Side-chain recognition between a minibinder and a Bacillota cytoplasmic protein

The starting design was a 93-residue minibinder that laid its sheet against a cytoplasmic protein from Bacillota. The target sequence may represent only one domain of that protein.

Target sequence: MKIRDLLPIGSIVRLKDGEKRLMINGIMQSDASGDGKEYNYLGILYPEGHIGDQFQYLFNHEDIKEIVFRGYEDIERTEFLDKLTKLYEQ

Starting design: MLKKKDIVKLIKKLLGSDNYLVTKLALPEKGGKKNIQFFIYVYDDISDEKVQEIMDEVKKLFDEKQKGDTDYIVPIYLLTFEDGIIKPYVVVN

Predicted complex (target, then binder):
Amino acid sequence: MKIRDLLPIGSIVRLKDGEKRLMINGIMQSDASGDGKEYNYLGILYPEGHIGDQFQYLFNHEDIKEIVFRGYEDIERTEFLDKLTKLYEQ
Amino acid sequence: MLKKKDIVKLIKKLLGSDNYLVTKLALPEKGGKKNIQFFIYVYDDISDEKVQEIMDEVKKLFDEKQKGDTDYIVPIYLLTFEDGIIKPYVVVN
């Protein structure tokens, strides 16, 4: 998955085998305290939003079954993702 | 294996109304185990005693159908909305 192709924060998705929708509120994070793996997305419950730290979910683009809503995109986001791409590929 | 339909049947019995939702979140495996969460939303205005009854009965159902299955992580949460405030409860962790 290319970083430039990530869904924007604010996107609402449903994961494979599940019904509950998540809102993406973070990208390109690691589970340093858990399994040590890198993940494309951090999500929170939709529609309730942030209701506690335990309701934060790490997943990858291939885990997504349905994109319910694609979040906001602009040039600031594009430039940020370009910079992030260069740093990740270093 | 505990299924969403099992929880729905129990909640319908306990509430006697349709003002609830049960939903499932399936997550990437963690530590080689399947990672599934259930959320029980109760929109009725219910007492603290009723909340505890629901939690106890759901825990019993979990013990019957899921406990001891080391291939799964199946947290179960109850959400209530008393006075418009969202309150989560941990039923099974």

The binder's first strand ran alongside a target loop, with binder Lys24 making backbone hydrogen bonds to target Glu19 and Lys20. Binder Leu25, Leu27, Pro28, Phe39, Tyr77 and Pro88 covered a largely nonpolar surface formed by target Leu22, Leu45, Phe55, Tyr57 and Phe59. Binder Lys4 and Tyr41 added polar contacts.

All structures and outcomes here reflect computed predictions, not laboratory measurements. Each mutant was compared with the parent, meaning the best design up to that point.

With T23E+L79I, predicted binding to the target got better. On the binder's first strand, Thr23 had simply rested against target Lys20, whereas glutamate kept that contact and added a salt bridge. On the third strand, Leu79 had grazed target Glu48 and Ile51, and isoleucine grazed only Ile51, which binder Pro88 now also met. The charge pair is a plausible source of the gain, but the swaps were not tested separately. This mutant became the parent.

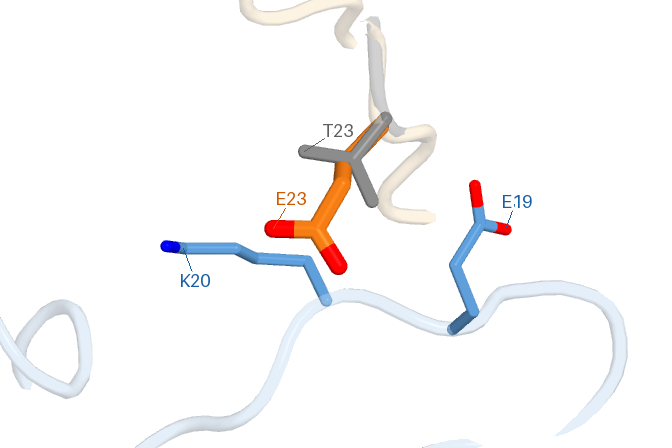
T23E beside target Glu19 and Lys20, with the old side chain in gray, the new one in orange and target residues in blue. Only one of the repeated predictions is pictured each time, with dashes for its possible hydrogen bonds; the text counts only contacts that most of the models share.

The I86K mutant showed essentially unchanged predicted binding. Ile86, on the binder's fourth strand, had only brushed target Glu48 and Ile51, while lysine lay against Glu48. Elsewhere, binder Lys24 gained a salt bridge to target Asp17, and binder Pro88 lost its contact with target Phe55. These shifts may have offset one another, and the parent was retained.

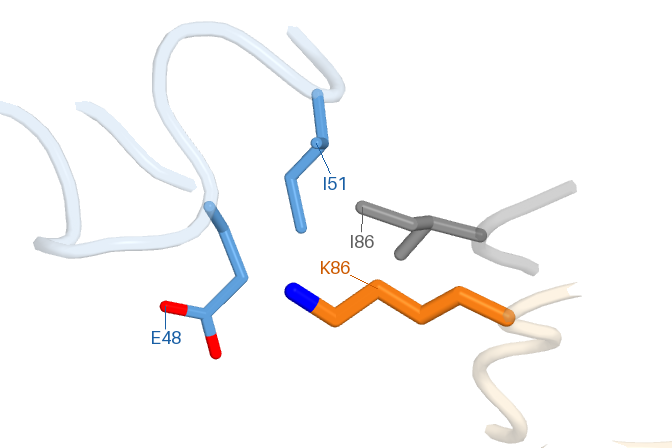
I86K with target Glu48 and Ile51.

For Q37N, binding was predicted to improve relative to the parent. Gln37, on the binder's second strand, had leaned on target Tyr57 and hydrogen-bonded to it, but the shorter asparagine hardly reached the ring. Binder Pro28 meanwhile gained contact with target Tyr39. A smaller side chain may have let the neighboring surfaces settle together, at the price of a hydrogen bond. The swap was carried forward.

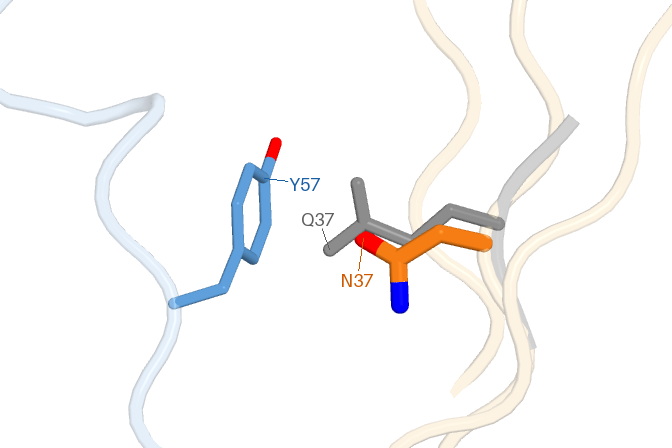
Q37N with target Tyr57.

When it came to F39M, modelled binding got much worse. Phe39, on the binder's second strand, had sat against target Lys20, Leu45 and Phe55, and methionine no longer reached Phe55. A flexible chain probably filled this space less well than a broad, rigid ring. The swap was dropped.

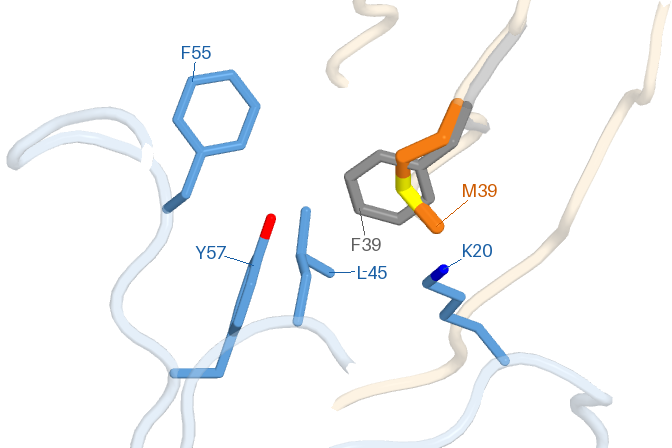
F39M among target Lys20, Leu45, Phe55 and Tyr57.

The F39L mutant showed poorer predicted binding and was set aside. Leucine touched the same target residues as phenylalanine had, although binder Lys4 and Glu23 lost contacts with target Glu19. Keeping the same nonpolar partners was apparently not enough, which suggests that the shape of the side chain mattered.

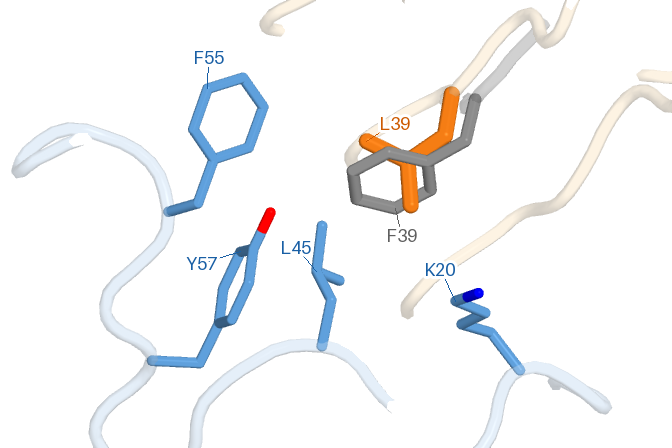
F39L among target Lys20, Leu45, Phe55 and Tyr57.

For P28S+P88L, computed binding was about level with the parent, which stayed in place. In a binder loop, Pro28 had nestled against target Tyr39, Phe59 and Asp63, and serine exchanged this for a hydrogen bond to Asp63. On the fourth strand, Leu88 kept proline's contact with target Phe55 but not with Ile51. The salt bridge from binder Glu23 also disappeared. The new hydrogen bond may have compensated for some of these losses.

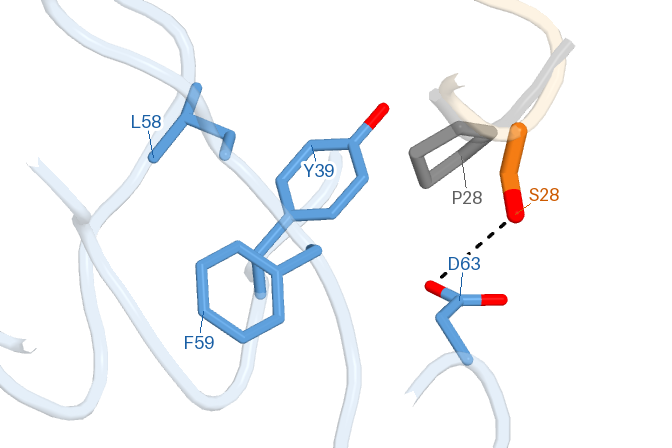
P28S with target Tyr39, Leu58, Phe59 and Asp63.

With L27W+Y77L, predicted binding got far worse, and neither swap was kept. Tryptophan in the binder loop still met target Tyr57, and leucine on the third strand still met target Phe55. However, binder Pro28 parted from target Tyr39, and binder Phe39 from target Phe55. The bulky indole may have disturbed the fit, though either swap could have been responsible.

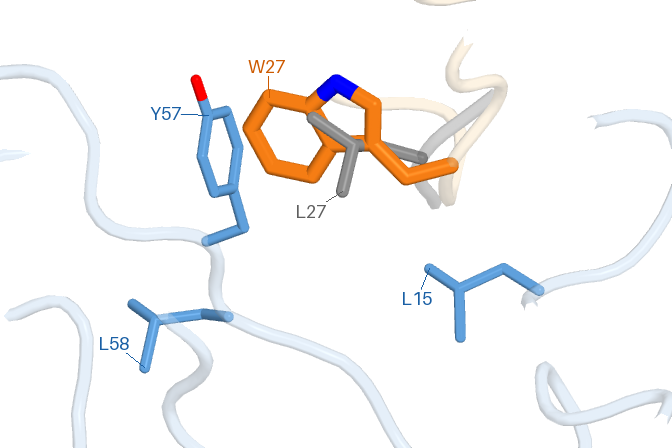
L27W with target Leu15, Tyr57 and Leu58.

The L27Y mutant showed weaker modelled binding and was discarded. Tyrosine lay against target Tyr57 just as leucine had, so the contacts do not explain the decline. Together with the preceding mutant, it suggests that this loop position suited a compact aliphatic group better than a large ring.

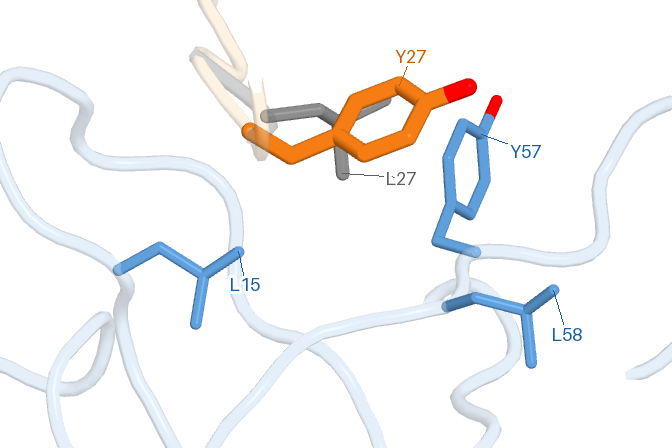
L27Y with target Leu15, Tyr57 and Leu58.

For Y41E, expected binding was roughly unchanged relative to the parent. Tyr41, on the binder's second strand, had hydrogen-bonded to target Lys20 and Glu48. Glutamate formed a salt bridge with Lys20 but also brought its negative charge close to Glu48, so attraction and repulsion may have cancelled. The parent kept tyrosine, whose neutral hydroxyl can partner either charge.

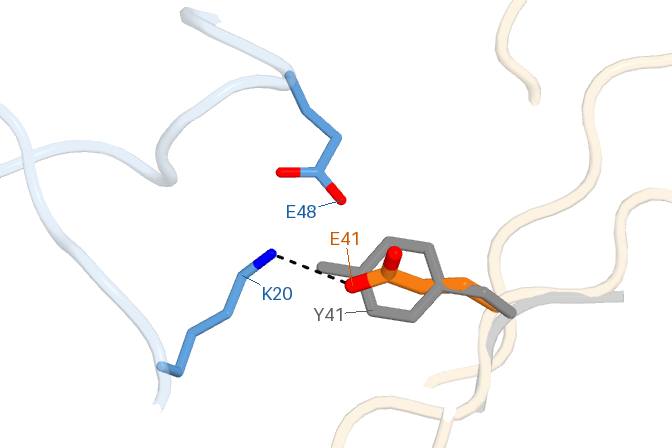
Y41E with target Lys20 and Glu48.

In the case of F39P, predicted binding fell sharply. Proline made no lasting contact where the ring had met target Lys20, Leu45 and Phe55. Binder Glu23 also lost its salt bridge, and binder Lys24 its hydrogen bond to the backbone of target Asp17. Lacking an amide hydrogen, proline may have distorted the second strand as well as leaving a gap. The swap was not adopted.

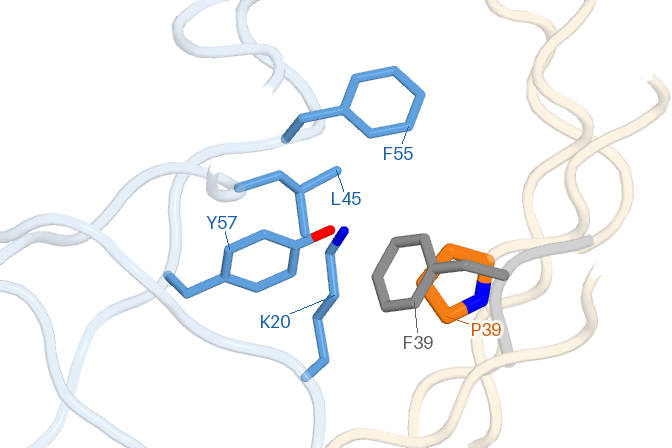
F39P among target Lys20, Leu45, Phe55 and Tyr57.

The L27D+P88G mutant showed much poorer computed binding and went no further. Aspartate scarcely reached target Tyr57, and glycine only skimmed target Ile51 and Phe55, all surfaces that the old residues had covered. Both swaps thus removed nonpolar packing, a likely cause of the decline, although their shares cannot be separated.

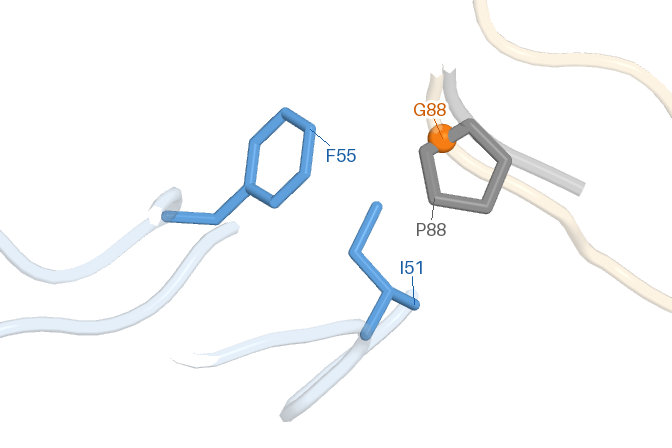
P88G with target Ile51 and Phe55.

For E23Y, predicted binding was greatly weakened relative to the parent. Tyrosine still lay along target Glu19 and Lys20 but could not form the salt bridge, and binder Phe39 lost touch with Lys20. Removing the like-charge approach to Glu19 did not appear to compensate. This supports a role for the charge pair, though the ring's bulk may also have hurt. Glutamate stayed.

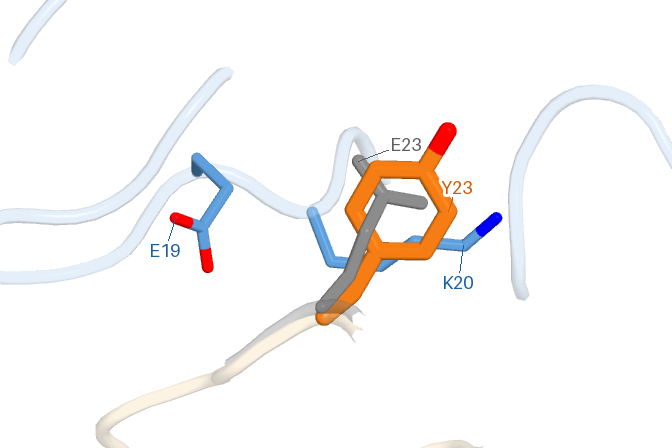
E23Y beside target Glu19 and Lys20.

With F39I+V90N, modelled binding got worse, and the parent stood. Isoleucine held on to target Leu45 but lost Lys20 and Phe55. On the binder's fourth strand, asparagine hydrogen-bonded to target Gln54, which valine had only grazed. The decline was consistent with the other replacements of binder Phe39, but this pair did not isolate the cause.

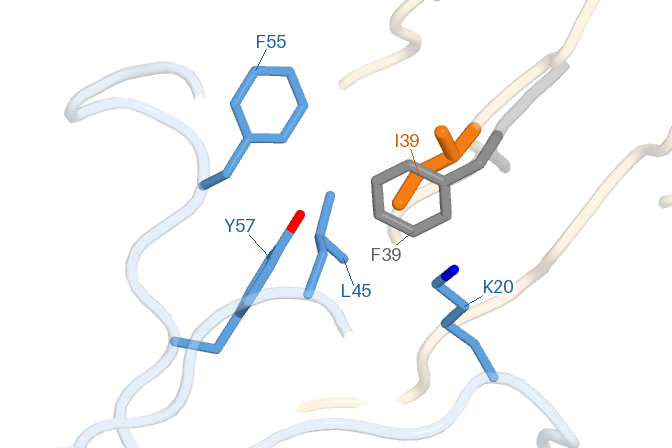
F39I among target Lys20, Leu45, Phe55 and Tyr57.

The V90T mutant showed about the same predicted binding and was not taken up. Threonine resembles valine in shape and likewise made only glancing contact with target Gln54. At this edge of the interface, an added hydroxyl seemed to matter little.

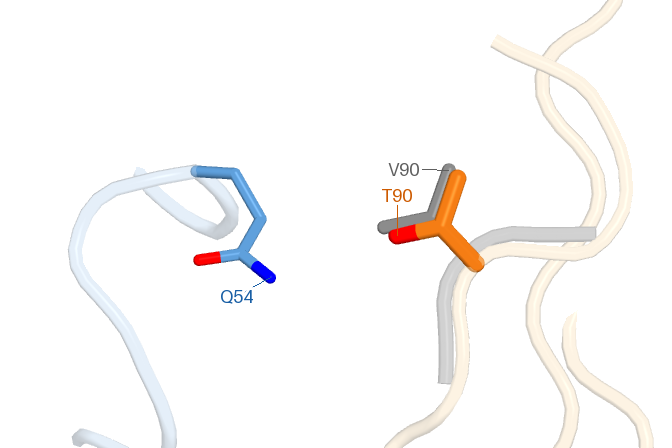
V90T with target Gln54.

For G68N, computed binding was effectively unchanged relative to the parent. Neither glycine nor asparagine in this binder loop made persistent contact with the target, which probably accounts for the indifference. Glycine was retained.

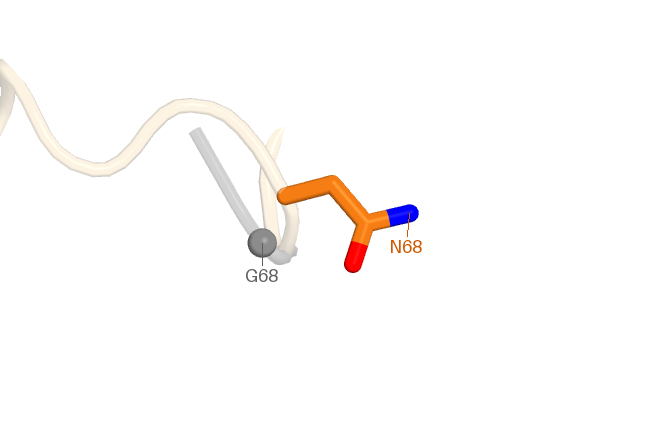
G68N, with no target residue near enough to be drawn.

When it came to Y77P, predicted binding got better. Proline on the binder's third strand rested against target Phe55, as tyrosine had. Binder Lys24 gained contact with target Gly18, and binder Glu23 no longer held its charge close to target Glu19, while binder Phe39 lost contact with Phe55. The small, rigid residue may have allowed the sheet to seat differently, although the contacts leave the reason uncertain. This mutant became the parent.

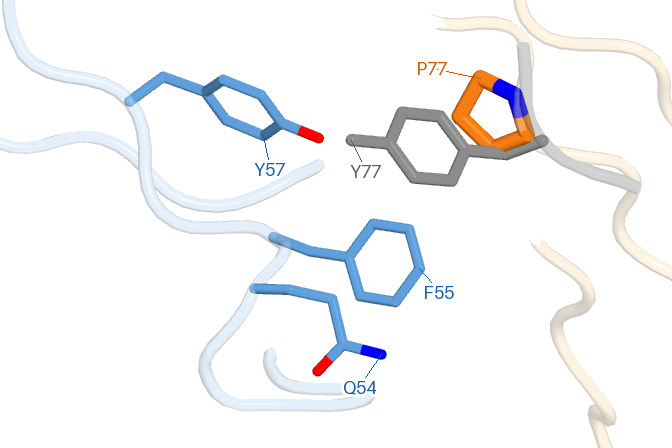
Y77P with target Gln54, Phe55 and Tyr57.

The P28K+I79L mutant showed poorer modelled binding and was not kept. Lysine in the binder loop preserved proline's contact with target Asp63 but gave up the rings of target Tyr39 and Phe59. Binder Ile79 had by now settled against target Ile51, whereas the restored leucine only brushed Ile51 and Glu48. Looser packing at either site could explain the result.

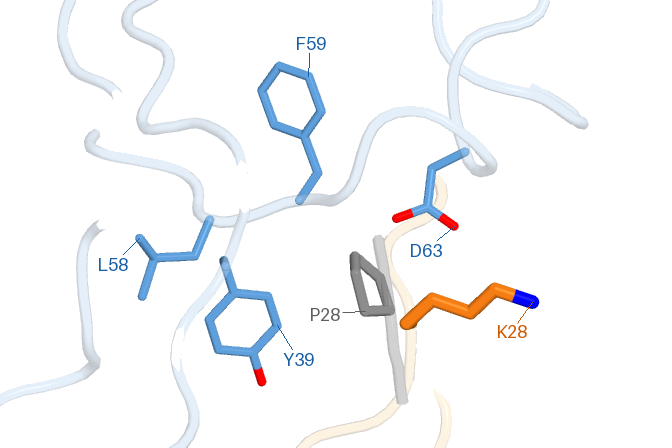
P28K with target Tyr39, Leu58, Phe59 and Asp63.

For L25Y, binding was predicted to be far weaker than in the parent. Leu25, on the binder's first strand, had been tucked among target Leu15, Lys20, Leu22 and Tyr57. The mutant could not be placed reliably on the target, so its contacts are unknown. Tyrosine was probably too large for this recess, and leucine remained.

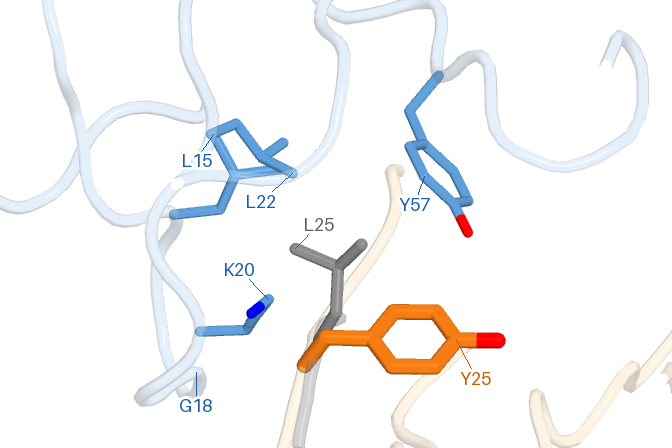
L25Y with target Leu15, Gly18, Lys20, Leu22 and Tyr57.

With F39Y, predicted binding got worse. The new ring kept phenylalanine's contacts with target Lys20, Leu45 and Tyr57 and added a hydrogen bond to Tyr57. Yet binder Lys24 lost contact with target Gly18, and binder Pro28 with target Asp63. Accommodating the hydroxyl may have cost more than its bond returned, and the parent was retained.

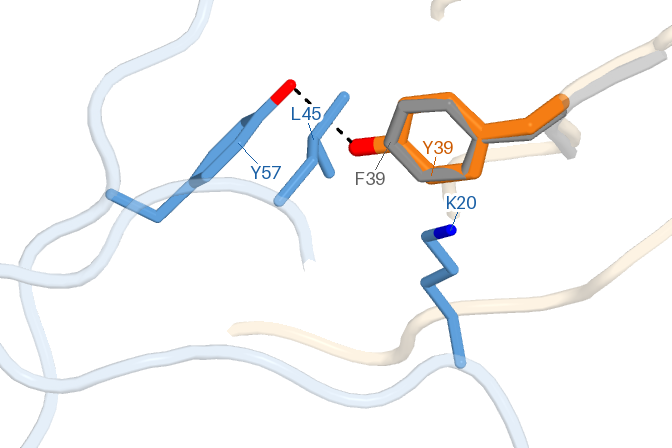
F39Y among target Lys20, Leu45 and Tyr57.

The best design overall carried T23E+Q37N+Y77P+L79I. Its predicted binding was far better than that of the starting design, and its interface was modelled with confidence.

Final design: MLKKKDIVKLIKKLLGSDNYLVEKLALPEKGGKKNINFFIYVYDDISDEKVQEIMDEVKKLFDEKQKGDTDYIVPIPLITFEDGIIKPYVVVN

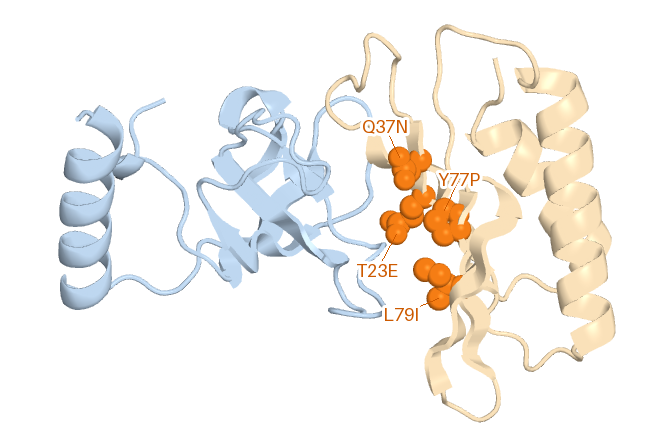
The whole final complex, with the target in pale blue, the binder in pale orange and side chains that differ from the start as orange spheres.

The predictions favor a binder that pairs its backbone at Lys24 with the target loop around Glu19 and Lys20, then covers the adjacent nonpolar surface with closely fitting side chains. On the binder, that means leucine at 25 and 27 and phenylalanine at 39, where every mutant with a replacement fared worse. Around this core, the favored design places Pro28 against target Tyr39 and Phe59, and the compact Pro77, Ile79 and Pro88 over target Ile51 and Phe55.

Among the binder's polar positions, the predictions favor glutamate at 23 facing target Lys20 and the shorter asparagine at 37. Position 41 accepts tyrosine or glutamate, and the single swaps at 68, 86 and 90 made little difference. The predictions argue against large aromatic rings at 23, 25 and 27, against stripping nonpolar contact from 27 and 88 together, and against sacrificing the fit of the core for an extra hydrogen bond.